Researcher: The target is a bacterial GIY-YIG domain-containing protein, with this sequence: MQNREYYLYITMNWYRTVIYVGVTGNLDVRMAQHKSREVNGFTSKYFIDRLVYYETFQYVYDAIEREKQIKRWSRSKKLNLIKTINPKLEDLSTPSR

The starting nanobody, numbered sequentially along its chain, is: QVQLVESGGGLVQPGGSLRLSCVASGFTGAFISSNWFRQAPGKEREFVAGVNLIAGIKYYADSVKGRFTVSRDDAKNTVYLQMNSLKPEDTGVYYCKRHDIRYRRSLWGQGTQVTVSS

Co-folded model of the target and the binder:
């Protein structure tokens, strides 16, 4: 029994000043790619690689439509959504044990 | 242990209605989605309907739009699937699947049989 899952995800940079909204079919691989980049320490603070929110979908077109919807939102509206599950904007890319 | 238990299946005539329940027990984590799937004999499991438990957004497969409705009762840790205007093509085992954000994994129930036959 195999189900393909798609993810709407939101990442932020170190300072939490930039928000990126994206879609992927493999969230773990996508986040590992972001975390494996090597940059001088100063410039690494500009990478938008802290996963702060995600949603799951069975169809990619639903994830894409959700992405479009969220991208039209103001910064405050995006933050309000994120903070319903992650009020401290912590990086969720490390799995809980 | 966290368990998902579906109930409410049965035998019904075409045009009839059933309400399925998915109850989560033994749970202390945070579900972000609850989805219904079905599987007819000889066919692959297919998505039916679901809800984003954070944003409240509901999704439906084209084959059930306008006939099925997802709802929830958070106090009872329960998600419902109201199935109206049932057709023989709706026959199958209905499964509940929920995603737990803390463990980044999905859990499945054992299923409940729905049979639509005259």

Modeller: All structures and binding outcomes here are computed rather than measured.

Researcher: Is the variant with H99->L and Y103->Q, both in CDR3, an improvement or a regression?

Modeller: A large predicted regression, with no reliable binding pose. H99 hydrogen-bonds to target Y54 and packs against it and T56, while Y103 only grazes target S96. Leucine cannot make that hydrogen bond, a plausible cause, but the two effects cannot be separated.

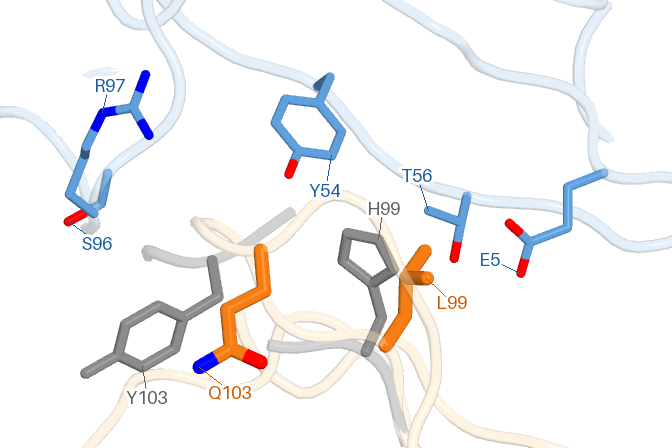
H99->L and Y103->Q overlaid on the parent pose near target Y54, T56 and S96, with old side chains gray, new ones orange and target residues blue. Here and below, any dashes link polar atoms that lie close in one sampled model; the text follows the consensus of the predictions, so the two can differ.

Researcher: Does N52->W in CDR2 make this a weaker binder?

Modeller: Yes, far weaker in the prediction, and no convincing complex emerges. N52 hydrogen-bonds to target E55 and rests against it. A bulky indole probably cannot reproduce the small amide's polar fit.

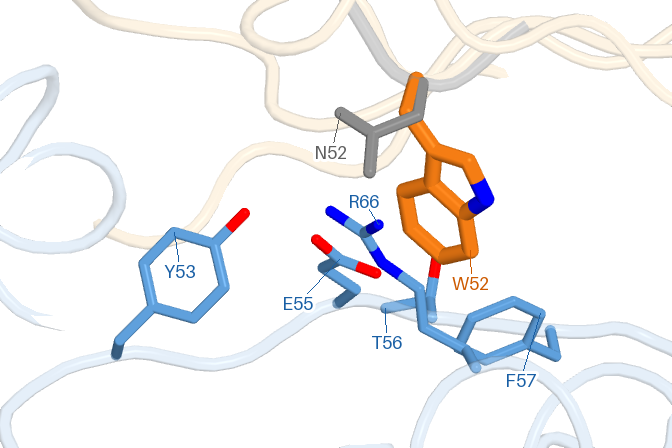
N52->W overlaid on the parent pose near target E55, T56 and F57.

Researcher: Does the nanobody bind better with A55->T in CDR2?

Modeller: Yes, predicted binding is better, and this becomes the parent sequence. Both alanine and threonine merely brush target E55 and R66, so local contacts don't explain it. Over in CDR3, R102 gains a salt bridge to target E90 and a hydrogen bond to the I85 backbone, suggesting an indirect effect.

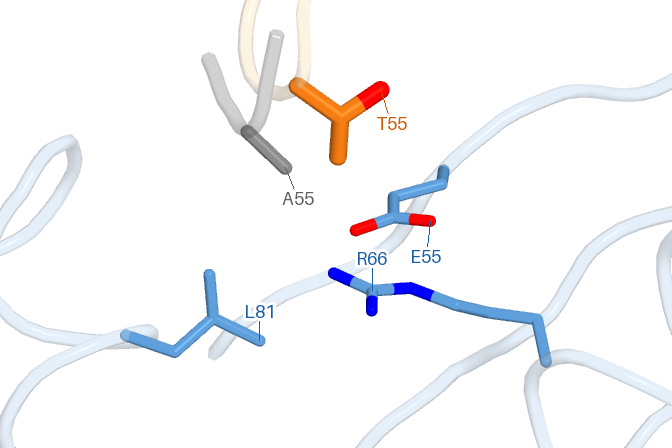
A55->T with target E55, R66 and L81.

Researcher: Rate D100->E in CDR3: helps, hurts, or neutral?

Modeller: It hurts predicted binding. Either acid hardly reaches target Y54. Binder I32 gains contact with target E55, but binder I54 leaves target Y53, and R102 loses its bond to the target's I85 backbone. The longer side chain may shift how the loops sit.

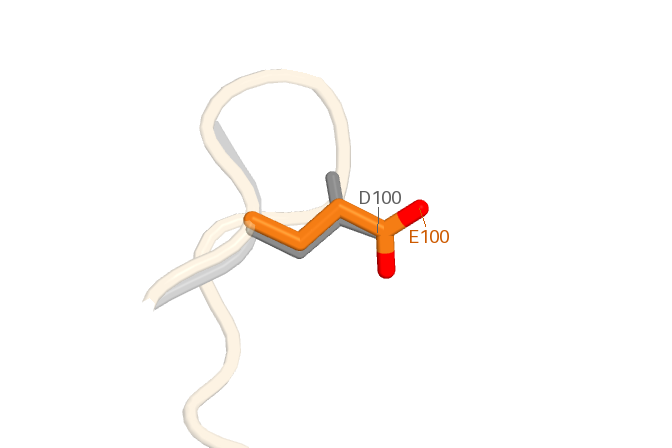
D100->E, with no target residue close enough to draw.

Researcher: What's the verdict on I101->F in CDR3?

Modeller: Favourable: modelled binding improves, giving a new parent sequence. Isoleucine packs against target Y54, I85 and L92. Phenylalanine keeps those and reaches Y53 and N86, and the backbones of binder residues 100 and 101 now hydrogen-bond to target Y54. Binder A30 also meets target I85, while R104 gains packing on target L27 and loses it on S93. The ring seems to fill this largely hydrophobic patch more completely.

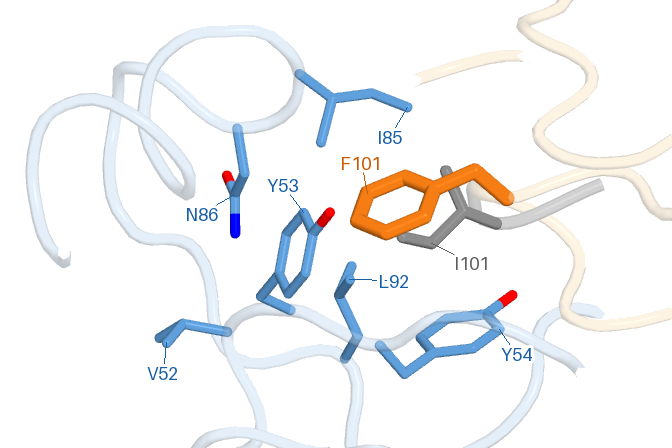
I101->F with target Y53, Y54, I85, N86 and L92.

Researcher: Is binding lost with S33->Y in CDR1 plus Y103->L?

Modeller: Yes, predicted binding declines sharply, leaving no trustworthy pose. In the parent sequence, S33 hydrogen-bonds to target T56 and Y103 lies against target S96. Tyrosine may be too large for the serine's place, though either substitution could be responsible.

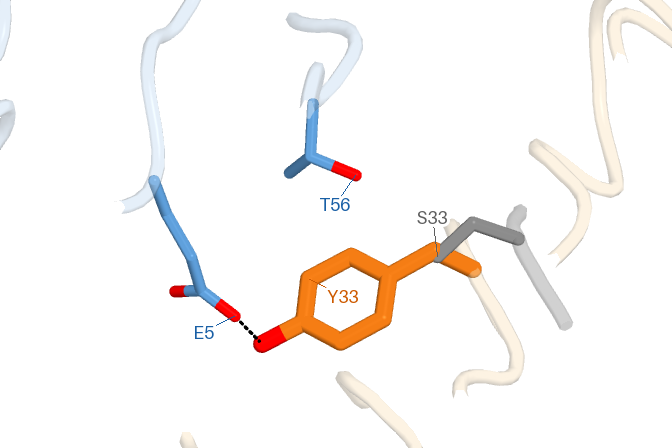
S33->Y with target E5 and T56.

Researcher: Is F101->L an improvement or a regression over the parent sequence?

Modeller: A predicted regression. Leucine keeps the backbone hydrogen bond and the packing on target Y54, I85 and L92, but misses Y53 and N86. Binder A30 loses target I85, and R104 loses target L27 and L51. New CDR3 contacts with target S93, S96 and R97 apparently don't make up for the smaller hydrophobic surface.

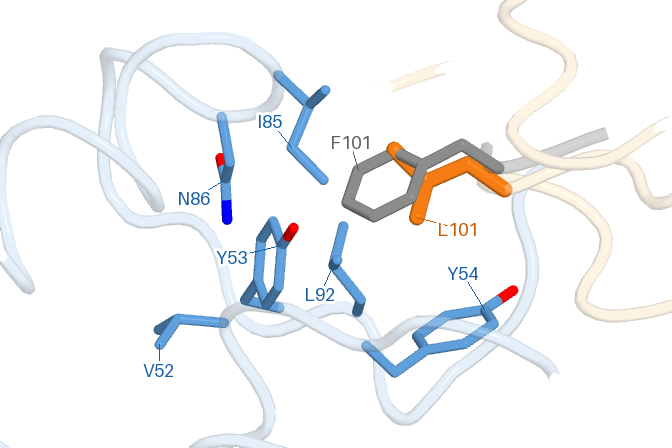
F101->L with target Y53, Y54, I85, N86 and L92.

Researcher: Do R102->S and R104->K together weaken binding?

Modeller: Yes, greatly, according to the prediction. Serine at 102 makes no lasting contact, giving up target E90 and the I85 backbone. R104 forms a salt bridge with target D28, hydrogen-bonds to the L92 and S93 backbones, and packs against L27, L51, Y54, L92 and P95. Lysine retains only the Y54 packing and the L92 bond. Charge alone seems unable to replace arginine's flat, branched tip, though the pair hides each substitution's share.

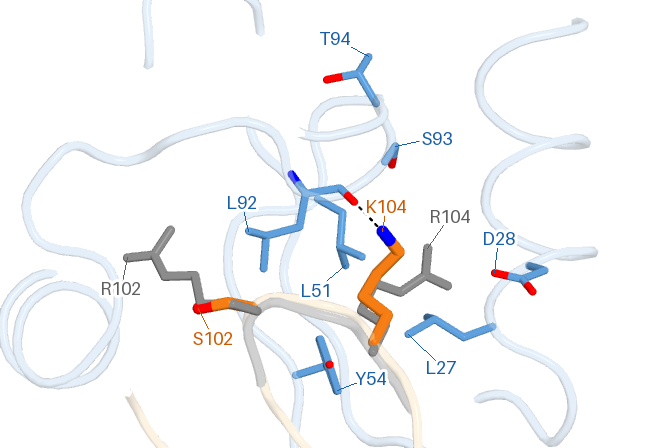
R104->K and R102->S with target L27, D28, Y54, L92 and S93.

Researcher: Does the nanobody bind better with F101->T?

Modeller: No, it is predicted to bind far worse, without a credible pose. Small, polar threonine probably leaves bare much of the patch that the ring covers around target Y53, Y54, I85 and L92.

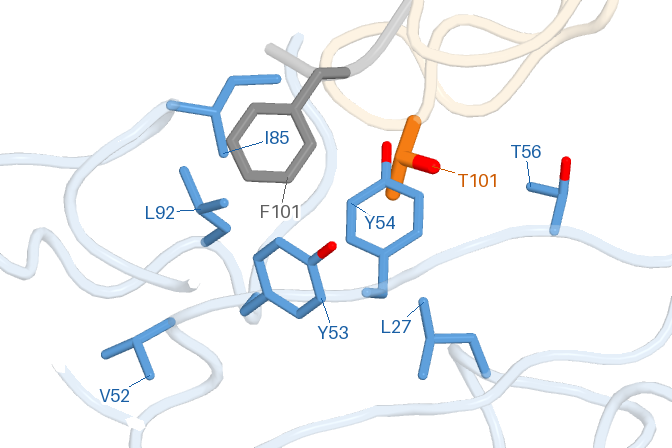
F101->T overlaid on the parent pose near target Y53, Y54, I85 and L92.

Researcher: Does S33->T help, hurt, or do neither?

Modeller: It hurts in the prediction. Threonine keeps serine's hydrogen bond to target T56, so the contacts don't account for the drop. The added methyl may crowd a tight spot.

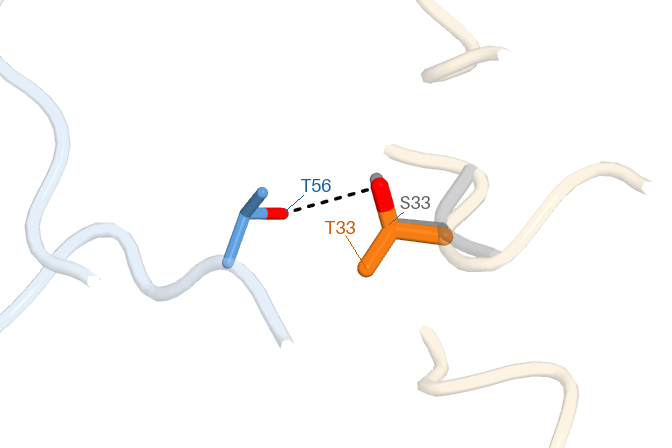
S33->T with target T56.

Researcher: What's the verdict on N52->L?

Modeller: Unfavourable, with much weaker predicted binding and no dependable pose. Leucine is near asparagine in size but cannot hydrogen-bond to target E55. Taken with the tryptophan result, this suggests the site needs a compact polar group.

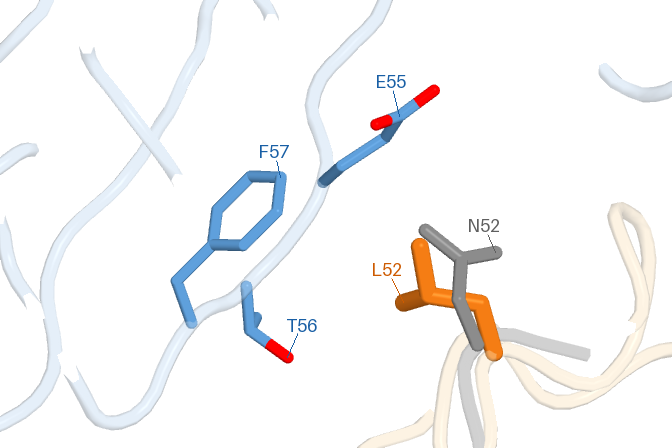
N52->L overlaid on the parent pose near target E55, T56 and F57.

Researcher: Is binding lost with R104->V?

Modeller: Yes, computed binding declines. Valine keeps only the packing on target Y54, and binder Y103 slips off target S96. A short hydrocarbon cannot supply the salt bridge to target D28 or the hydrogen bonds to the L92 and S93 backbones, which likely explains the decline.

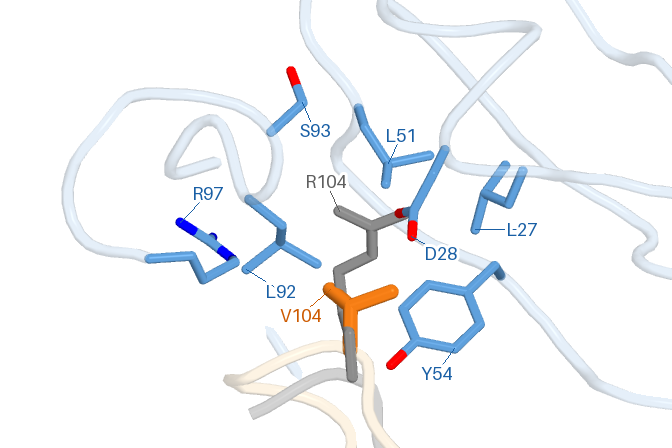
R104->V with target D28, Y54, L92 and S93.

Researcher: Is S106->N in CDR3 an improvement or a regression?

Modeller: Neither; it is predicted to perform on par, so the parent sequence keeps serine. Both side chains hydrogen-bond to target E5, which seems to accept either small donor.

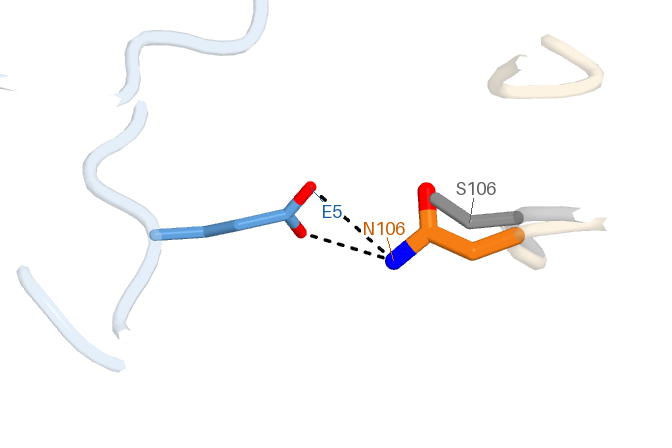
S106->N with target E5.

Researcher: Does F101->S with Y103->N make a weaker binder?

Modeller: Yes, a far weaker one by prediction, with no well-defined complex. The variant replaces both the ring on the target's Y54 and I85 patch and the tyrosine against S96. Serine at 101 could be enough to explain this, judging by threonine, but it isn't isolated here.

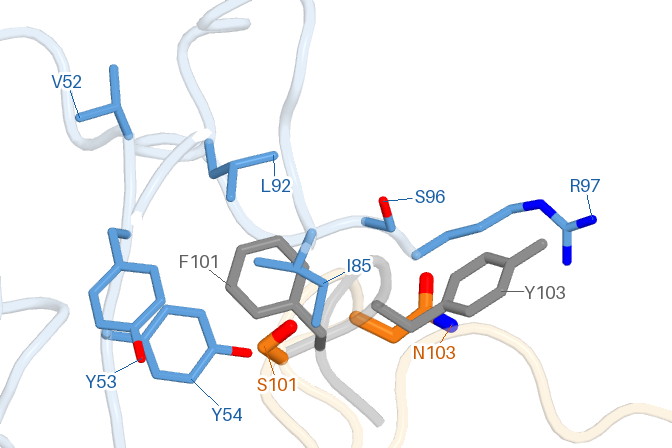
F101->S and Y103->N overlaid on the parent pose near target Y54, I85, L92 and S96.

Researcher: Is binding better with R104->S?

Modeller: No, it is expected to be much worse, and the pose becomes unreliable. Serine lacks arginine's reach and charge for target D28. It also offers less hydrophobic surface for target Y54 than valine, perhaps why the drop is steeper.

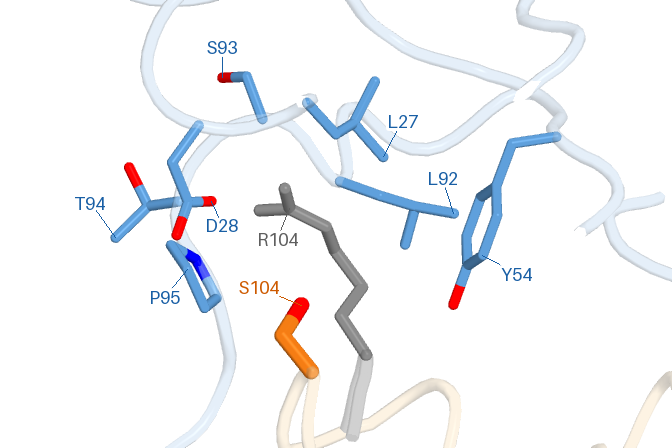
R104->S overlaid on the parent pose near target D28, Y54, L92 and S93.

Researcher: How would you rate Y59->R in CDR2 together with Y103->K?

Modeller: The pair helps predicted binding and is carried forward. Binder Y59 packs against target F57 and D62; arginine gives up F57 but adds a salt bridge to D62. Lysine at 103 rests on target S96 as tyrosine does, and binder I54 gains contact with target E55. The new charge pair is a plausible reason, but neither substitution appears alone.

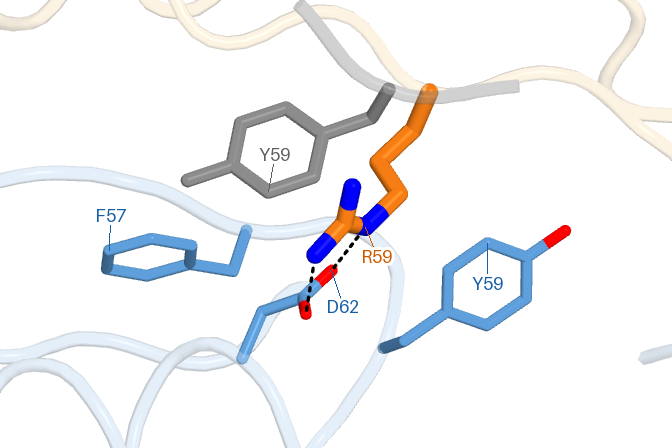
Y59->R with target F57, Y59 and D62.

Researcher: Which design is best overall?

Modeller: The one combining A55->T, Y59->R, I101->F and Y103->K, which has a confidently modelled interface and far better predicted binding than the start. Its sequence is: QVQLVESGGGLVQPGGSLRLSCVASGFTGAFISSNWFRQAPGKEREFVAGVNLITGIKRYADSVKGRFTVSRDDAKNTVYLQMNSLKPEDTGVYYCKRHDFRKRRSLWGQGTQVTVSS

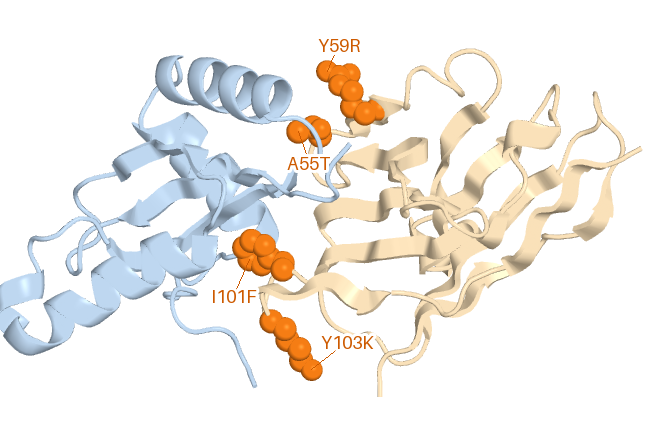
The final complex, with the target pale blue, the binder pale orange and side chains that differ from the start as orange spheres.

Researcher: What does this target want from a binder?

Modeller: The predictions favor an interface centred on CDR3, with phenylalanine at 101 covering target Y53, Y54, I85 and L92, and arginine at 104 joining target D28 to the L92 and S93 backbones. Smaller residues fare worse at both positions.

Around these, they favor small polar side chains: S33 for target T56, N52 for E55, and serine or asparagine at 106 for E5. Threonine is preferred to alanine at 55, and aspartate to glutamate at 100.

The best design also sets R59 against target D62, R102 against E90, H99 against Y54 and K103 against S96, although evidence for these comes only from paired substitutions. Binder K97, never varied, pairs with target E5.

The predictions argue against enlarging 33, putting hydrophobic bulk at 52, making 101 small and polar, or giving up the arginine at 104.